Student: How does this minibinder sit on its target, a bacterial membrane-associated phospholipid phosphatase?

Target: MKKFAISVVILLGMSSFVYAKSTTESIGDILAVALPIGAYGTSLYLSDKNGQMQFYKSYGTTMGATYILKYTVREKRPDSNNRDSFPSGHTSSAFAGASFIDKRYGLKYAILPYLAAIYTGYSRVHANRHHPIDVYAGAAIGILSSWYFVTPYKNLQVTPIVSSDFKGLSLNYKW

Starting binder: SKEEEKQFYDLLEKNVKAAVDAAKALGASDDGLAAAVRIGITKAMMEFLSQPPKDDEEAAQKFAVVTNFLSQLAQ

The predicted pose of the binder on its target:
Amino acid sequence: MKKFAISVVILLGMSSFVYAKSTTESIGDILAVALPIGAYGTSLYLSDKNGQMQFYKSYGTTMGATYILKYTVREKRPDSNNRDSFPSGHTSSAFAGASFIDKRYGLKYAILPYLAAIYTGYSRVHANRHHPIDVYAGAAIGILSSWYFVTPYKNLQVTPIVSSDFKGLSLNYKW
Amino acid sequence: SKEEEKQFYDLLEKNVKAAVDAAKALGASDDGLAAAVRIGITKAMMEFLSQPPKDDEEAAQKFAVVTNFLSQLAQ
């Protein structure tokens, strides 16, 4: 499983740098739609009615906040005169999907969704469609919306991302 | 490579600390701190990946570093 997942991500990364920008951008476009669909689909598969409602609220807030900011901030894109750069809609959509899975169903089920969401954000900067800050903000909007609206499924605990096993840095956080 | 891993973990420390410090300053609960950590990790990964690789092999190695880190979190 882990070697297969690592191989898939390596191949996706290599495809980004071997193929034209349109290939990387196309994969990002697909993932931006597939992640929220997959997140909602998971709640359907589990017959999780409360999760479905929470997803409607969190995803709707994510996309609503994204478009409100696009048309109030009016940041110019790096590749055109369009003034809808901040925040990245692909990124906010992808992270809303991934972070819903994380918050509702647990971090271990969100690892591949987060990799896909990170690739989506990377693809926007790589295609020169957005500045890095647009992507960071999109990710934050998606994560914060899920944290506000989504509760853990069946009283699962939110997993802290701190482990001494990952710390060559002598950090010991419990979050 | 060791150099790439060091760069990534340096970015992790910087960005996670910044996000957690900001969340604490805003009075975040423990649940809010978990979100801040995720935001910090995301930003570190994006900064790391956004540094242009020399070639396709380096690009693949950088994605492998990120993937390996996330896979360890799943354990």
């Amino acid at each position: 499983m882990k070697k297969f997942a690592i191989s898939v991500v390596i191949l996706l990364g290599m495809s980004s740098f071997v193929y034209a920008k349109s290939t990387t951008e196309s994969i990002g476009d697909i993932l931006a739609v597939a992640l929220p669909i997959g997140a909602y689909g998971t709640s359907l598969y589990l017959s999780d009615k409360n999760g479905q409602m929470q997803f409607y609220k969190s995803y709707g807030t994510t996309m609503g906040a994204t478009y409100i900011l696009k048309y109030t901030v009016r940041e110019k894109r790096p590749d055109s005169n369009n003034r809808d750069s901040f925040p990245s809609g692909h990124t906010s959509s992808a992270f809303a999907g991934a972070s819903f899975i994380d918050k509702r169903y647990g971090l271990k089920y969100a690892i591949l969704p987060y990799l896909a969401a990170i690739y989506t954000g990377y693809s926007r900067v790589h295609a020169n469609r957005h500045h890095p800050i647009d992507v960071y903000a999109g990710a934050a909007i998606g994560i914060l919306s899920s944290w506000y609206f989504v509760t853990p499924y069946k009283n699962l605990q939110v997993t802290p991302i701190v482990s001494s096993d990952f710390k060559g840095l002598s950090l010991n956080y419990k979050w | 490579s060791k150099e790439e891993e060091k760069q990534f973990y340096d970015l992790l420390e910087k960005n996670v600390k910044a996000a957690v410090d900001a969340a604490k300053a805003l009075g975040a609960s423990d649940d809010g701190l978990a979100a801040a950590v995720r935001i910090g990790i995301t930003k570190a990964m994006m900064e790391f990946l956004s540094q242009p690789p020399k070639d396709d092999e380096e690009a693949a190695q950088k994605f492998a570093v990120v993937t390996n880190f996330l896979s360890q979190l799943a354990q």

Tutor: Binder helix 2 lies across the target's helices, setting I39, T42 and M46 against a largely hydrophobic surface. Its D31 and R38 form salt bridges with target K103 and D102, respectively, while binder helices 1 and 3 add mostly nonpolar contacts. Every structure and binding outcome here is predicted, with nothing measured.

Student: What does the binder mutation A35F do in helix 2?

Tutor: It is predicted to bind worse. Alanine rests against target W147; phenylalanine also reaches target I143 and L144, but binder I39 loses L144. The ring may crowd its neighbor.

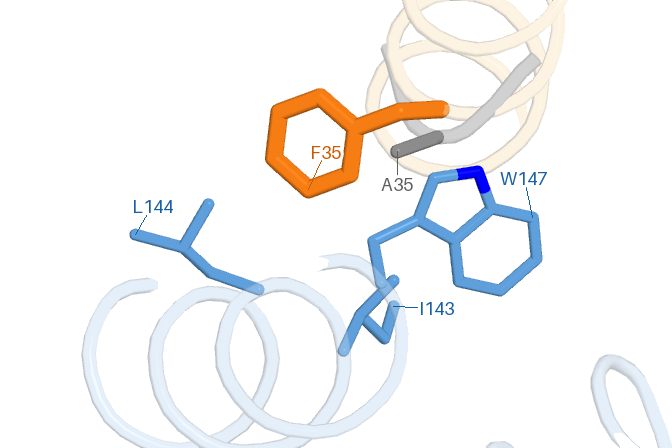
A35F beside target I143, L144 and W147, with the old side chain gray, the new one orange and target residues blue. In every panel, a dashed line is a polar contact in that particular model; some don't hold up in repeat predictions, and the text doesn't count them.

Student: And A60V, in helix 3?

Tutor: The prediction hardly changes. The side chain trades target M14 for I10, apparently an even exchange of nonpolar partners.

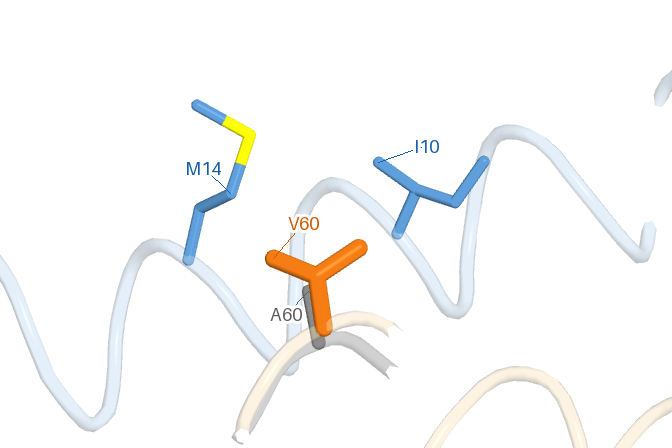
A60V with target I10 and M14.

Student: What about I39L, in helix 2?

Tutor: It comes out level, so the start remains our baseline. Both isomers cover target A140, I143 and L144, although binder L49 loses target Y122.

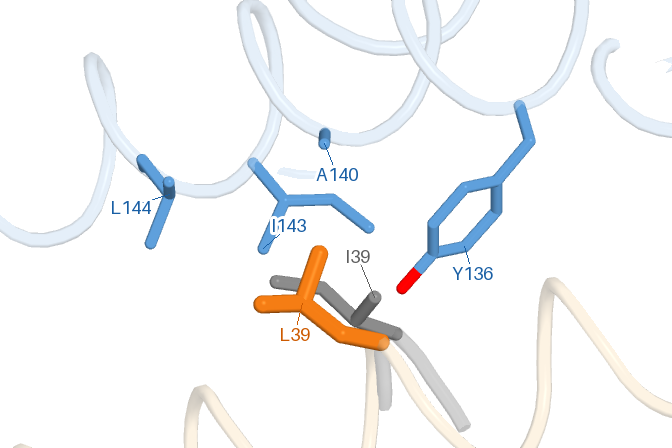
I39L with target Y136, A140, I143 and L144.

Student: Suppose a step combines Y9L, D31I, Q72R and L73W?

Tutor: That is predicted to diminish binding. Uncharged isoleucine gives up D31's salt bridge to target K103 and its side-chain hydrogen bond to target W147, keeping only the backbone bond. Binder R72 also loses glutamine's contact with target F166. New packing, including binder W73 on target L107, seems not to compensate, though no mutation can be blamed alone.

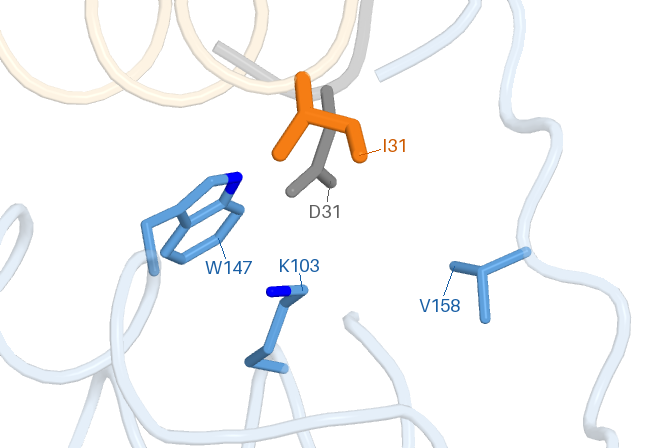
D31I with target K103, W147 and V158.

Student: How does S50F fare, in helix 2?

Tutor: It comes out far ahead in the prediction and becomes the baseline. Serine only grazes target V125, whereas phenylalanine nestles among target Y122, V125, P132, V135 and Y136. The ring probably buries a hydrophobic patch that a small polar side chain leaves uncovered.

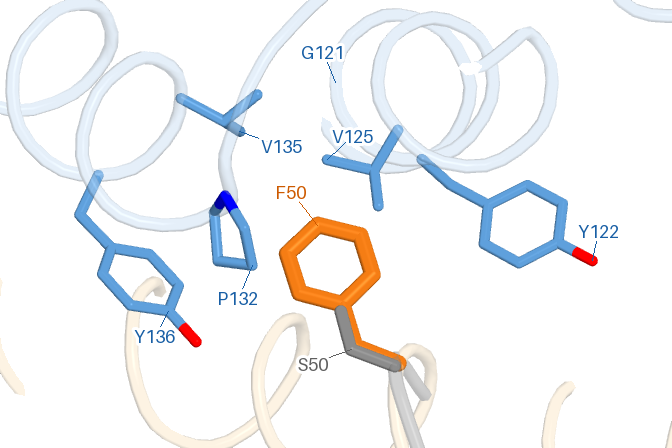
S50F with target G121, Y122, V125, P132, V135 and Y136.

Student: What of L33K, A35Y, M45W and A60L together?

Tutor: They are predicted to bind far worse. No reliable pose emerges, so the new contacts are unknown. In the baseline, L33, A35 and M45 meet target W175, W147 and I118, respectively; added charge or bulk might disrupt those fits.

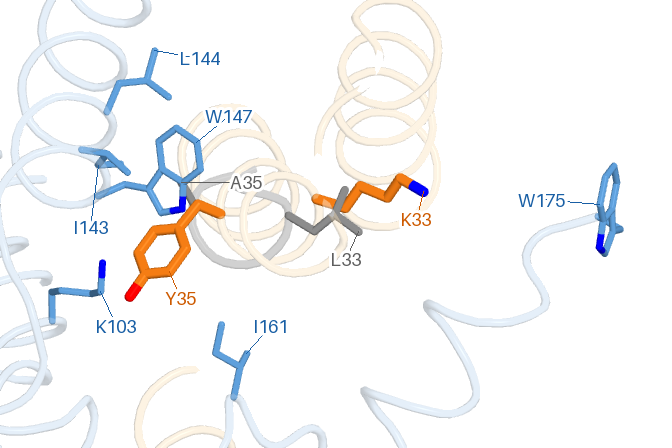
A35Y and L33K with target residues including I143, L144, W147 and W175.

Student: And M46L, in helix 2?

Tutor: This is predicted to boost binding, and it joins the baseline. Leucine keeps target I118, V135 and Y136 while exchanging F95 for G121. Its shorter, branched shape may suit this hollow better than flexible methionine.

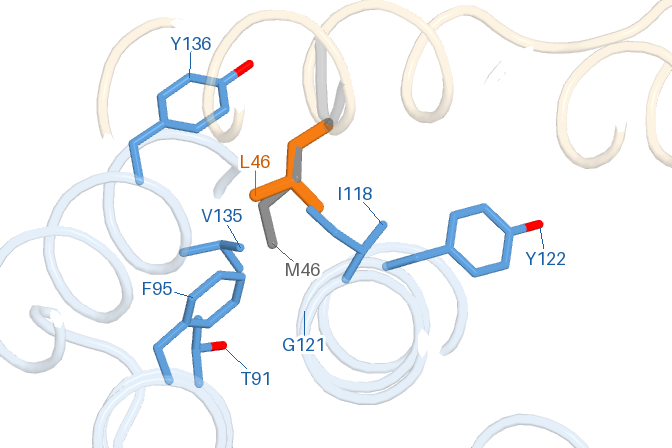
M46L with target residues including F95, I118, G121, V135 and Y136.

Student: What does T67I do in helix 3?

Tutor: Predicted binding stays about the same, so it is not kept. Isoleucine settles against target L115, which threonine only brushes, but that brings no clear advantage.

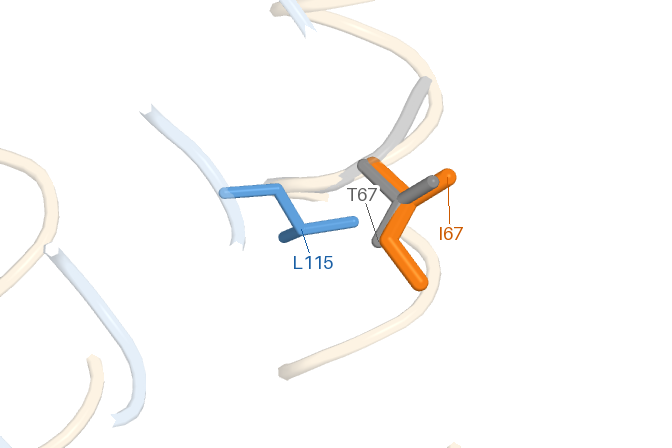
T67I with target L115.

Student: How about K17M, V37L, L49F and F63V?

Tutor: The set falls behind in the prediction. Valine at 63 touches target I10 in place of the ring's partners, target Y119 and Y122, and binder L37 loosens from target I161. Binder F49 still meets Y122. Lost packing is a plausible cause, but the effects cannot be separated.

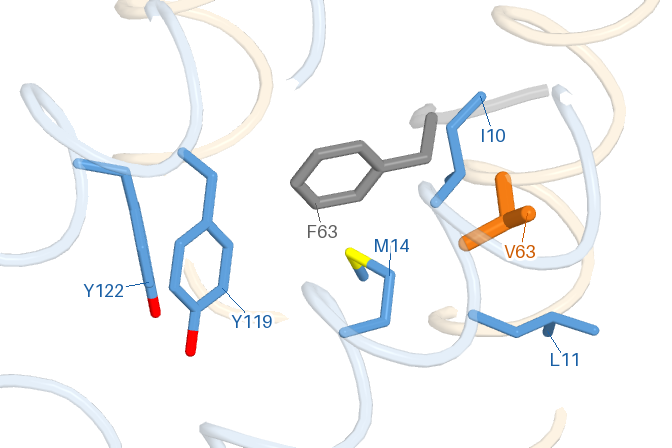
F63V with target I10, L11, M14, Y119 and Y122.

Student: And V16M, D30W, F63I and L73M?

Tutor: Predicted binding drops sharply. Position 63 again leaves the target tyrosines, and binder M73 only skims target I161, where leucine sits snugly. Binder V37, R38 and I41 lose I161 too, suggesting a wider loosening along that target loop.

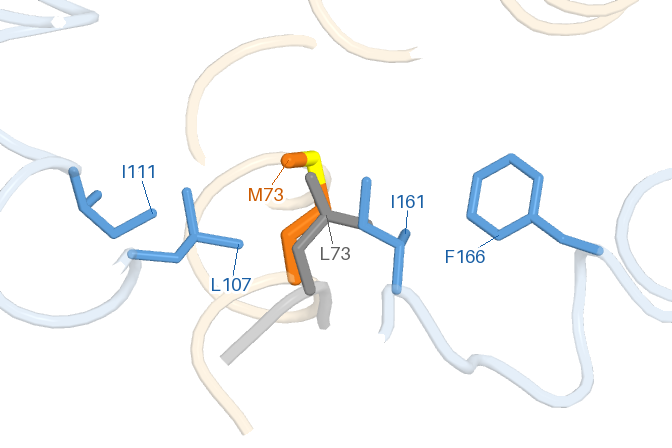
L73M with target L107, I111, I161 and F166.

Student: What happens with Y9V, V37E, R38Y and F50I?

Tutor: This step comes out far behind in the prediction. Tyrosine at 38 hydrogen-bonds to target D102 but cannot replace arginine's salt bridge. Isoleucine at 50 retains only target V125 and P132. The binder also shifts, and its D31 loses target K103 and W147. Several anchors go together, probably outweighing binder E37's new hydrogen bond to the target V162 backbone.

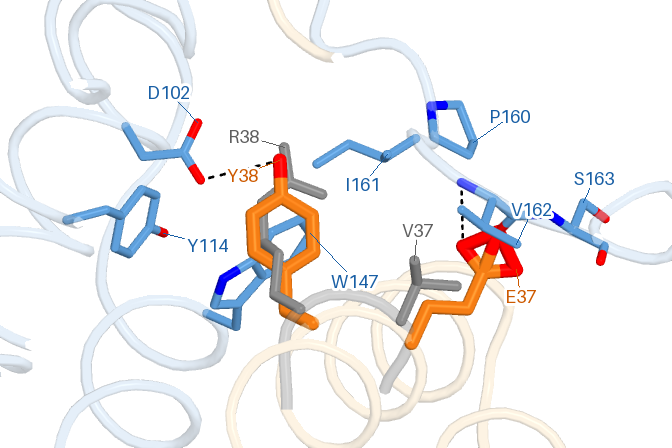
R38Y and V37E with target residues including D102, Y114, W147, I161 and V162.

Student: What about K17H, L49Q, N68S and F69V?

Tutor: The combination is predicted to bind much worse. Histidine gains hydrogen bonds to target Y173 and the S170 backbone, while valine at 69 loses target F166. Binder Q49 puts a polar group against target Y122, which may be costly, but the contacts do not readily explain so large a drop.

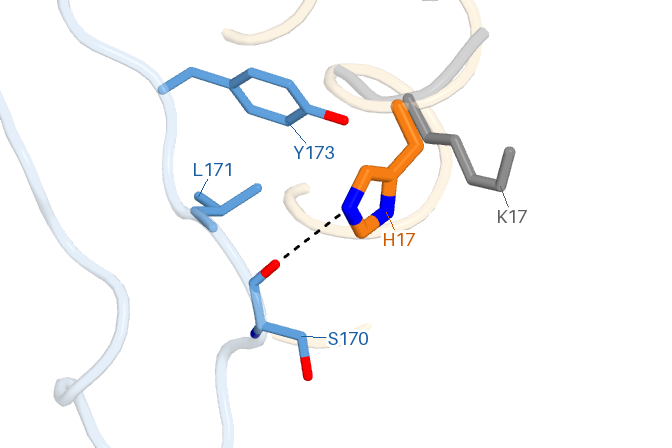
K17H with target S170, L171 and Y173.

Student: And F63Y alone, in helix 3?

Tutor: It diminishes predicted binding. Tyrosine hydrogen-bonds to the target L115 backbone and keeps target Y119, but loses Y122. Accommodating the hydroxyl may pull the ring from a better position.

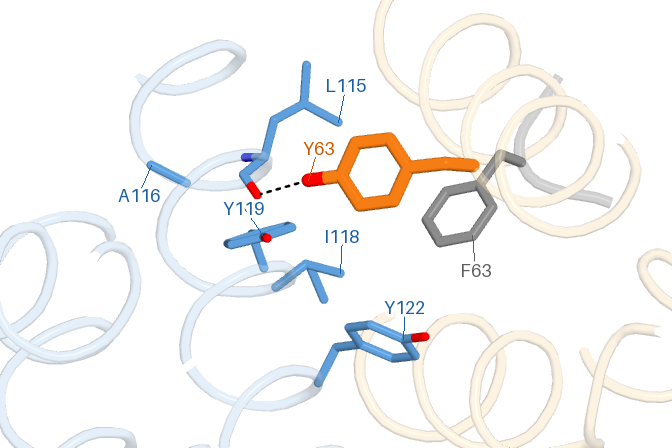
F63Y with target L115, A116, I118, Y119 and Y122.

Student: What does A34D do in helix 2?

Tutor: It ties in the prediction, leaving the baseline unchanged. Either residue scarcely reaches target W147 and V158, so the charge is probably tolerated because it stays exposed.

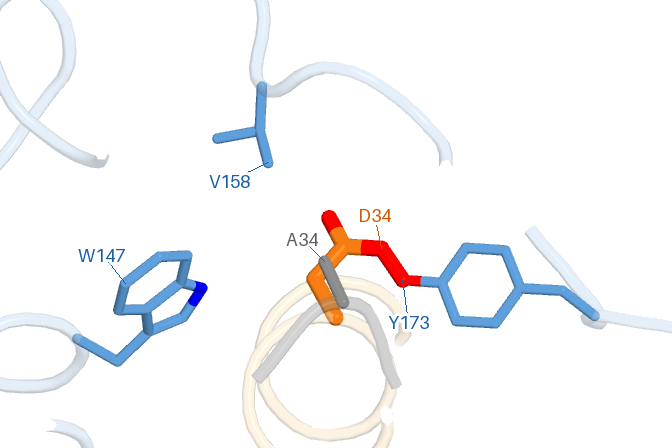
A34D with target W147, V158 and Y173.

Student: How do E13M, M45S, V65I and T67I fare?

Tutor: Together they are predicted to bind better, and all are carried forward. In helix 1, methionine lies against target F166 and L169, whereas glutamate merely grazes target L171. Binder I67 meets target L115, binder S45 retains target I118, and position 65 still has no lasting contact. Extra hydrophobic coverage may help, but only T67I has a step of its own, where it is neutral.

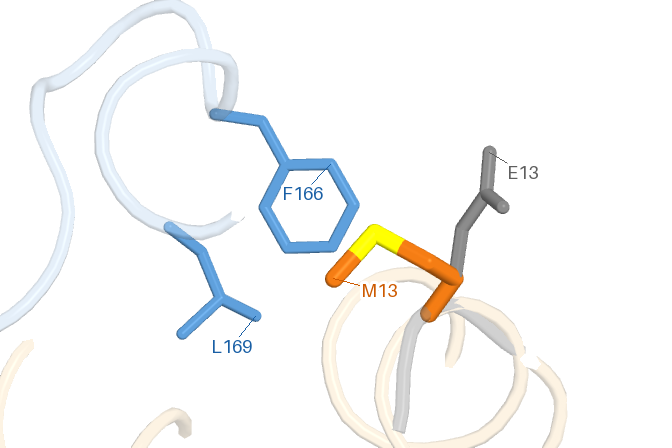
E13M with target F166 and L169, the old binder laid onto the new pose.

Student: And L70F, in helix 3?

Tutor: There is little predicted difference, so leucine stays. The ring keeps target L115 and adds Y114 and I118, while binder M13 loses target L169. Those changes may cancel.

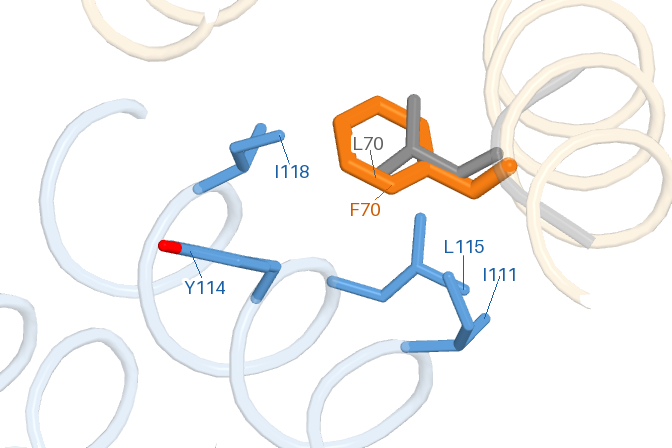
L70F with target I111, Y114, L115 and I118.

Student: Which design is best overall?

Tutor: The one carrying E13M, M45S, M46L, S50F, V65I and T67I. It is predicted to bind far better than the start, with a confidently modelled interface.

Final binder: SKEEEKQFYDLLMKNVKAAVDAAKALGASDDGLAAAVRIGITKASLEFLFQPPKDDEEAAQKFAIVINFLSQLAQ

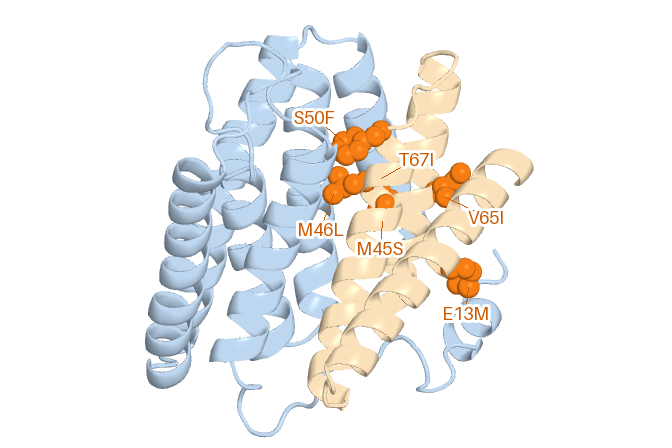
The final complex, with the target pale blue, the binder pale orange and side chains that differ from the start as orange spheres.

Student: So what does this target want from a binder?

Tutor: The predictions favor well-fitted hydrophobic side chains on helix 2, above all phenylalanine at 50 among target Y122, V125, P132, V135 and Y136, with leucine at 46 alongside. Isoleucine or leucine serves at 39. On helix 3, they favor phenylalanine at 63 against target Y119 and Y122.

They also favor keeping binder D31 and R38 paired with target K103 and D102, and binder V37 and L73 against target I161, although that evidence comes from combined mutations.

They disfavor a bulky ring at binder position 35 and a hydroxyl or a smaller side chain at 63. Extra contacts or hydrogen bonds do not reliably improve predicted binding when existing packing is lost in exchange.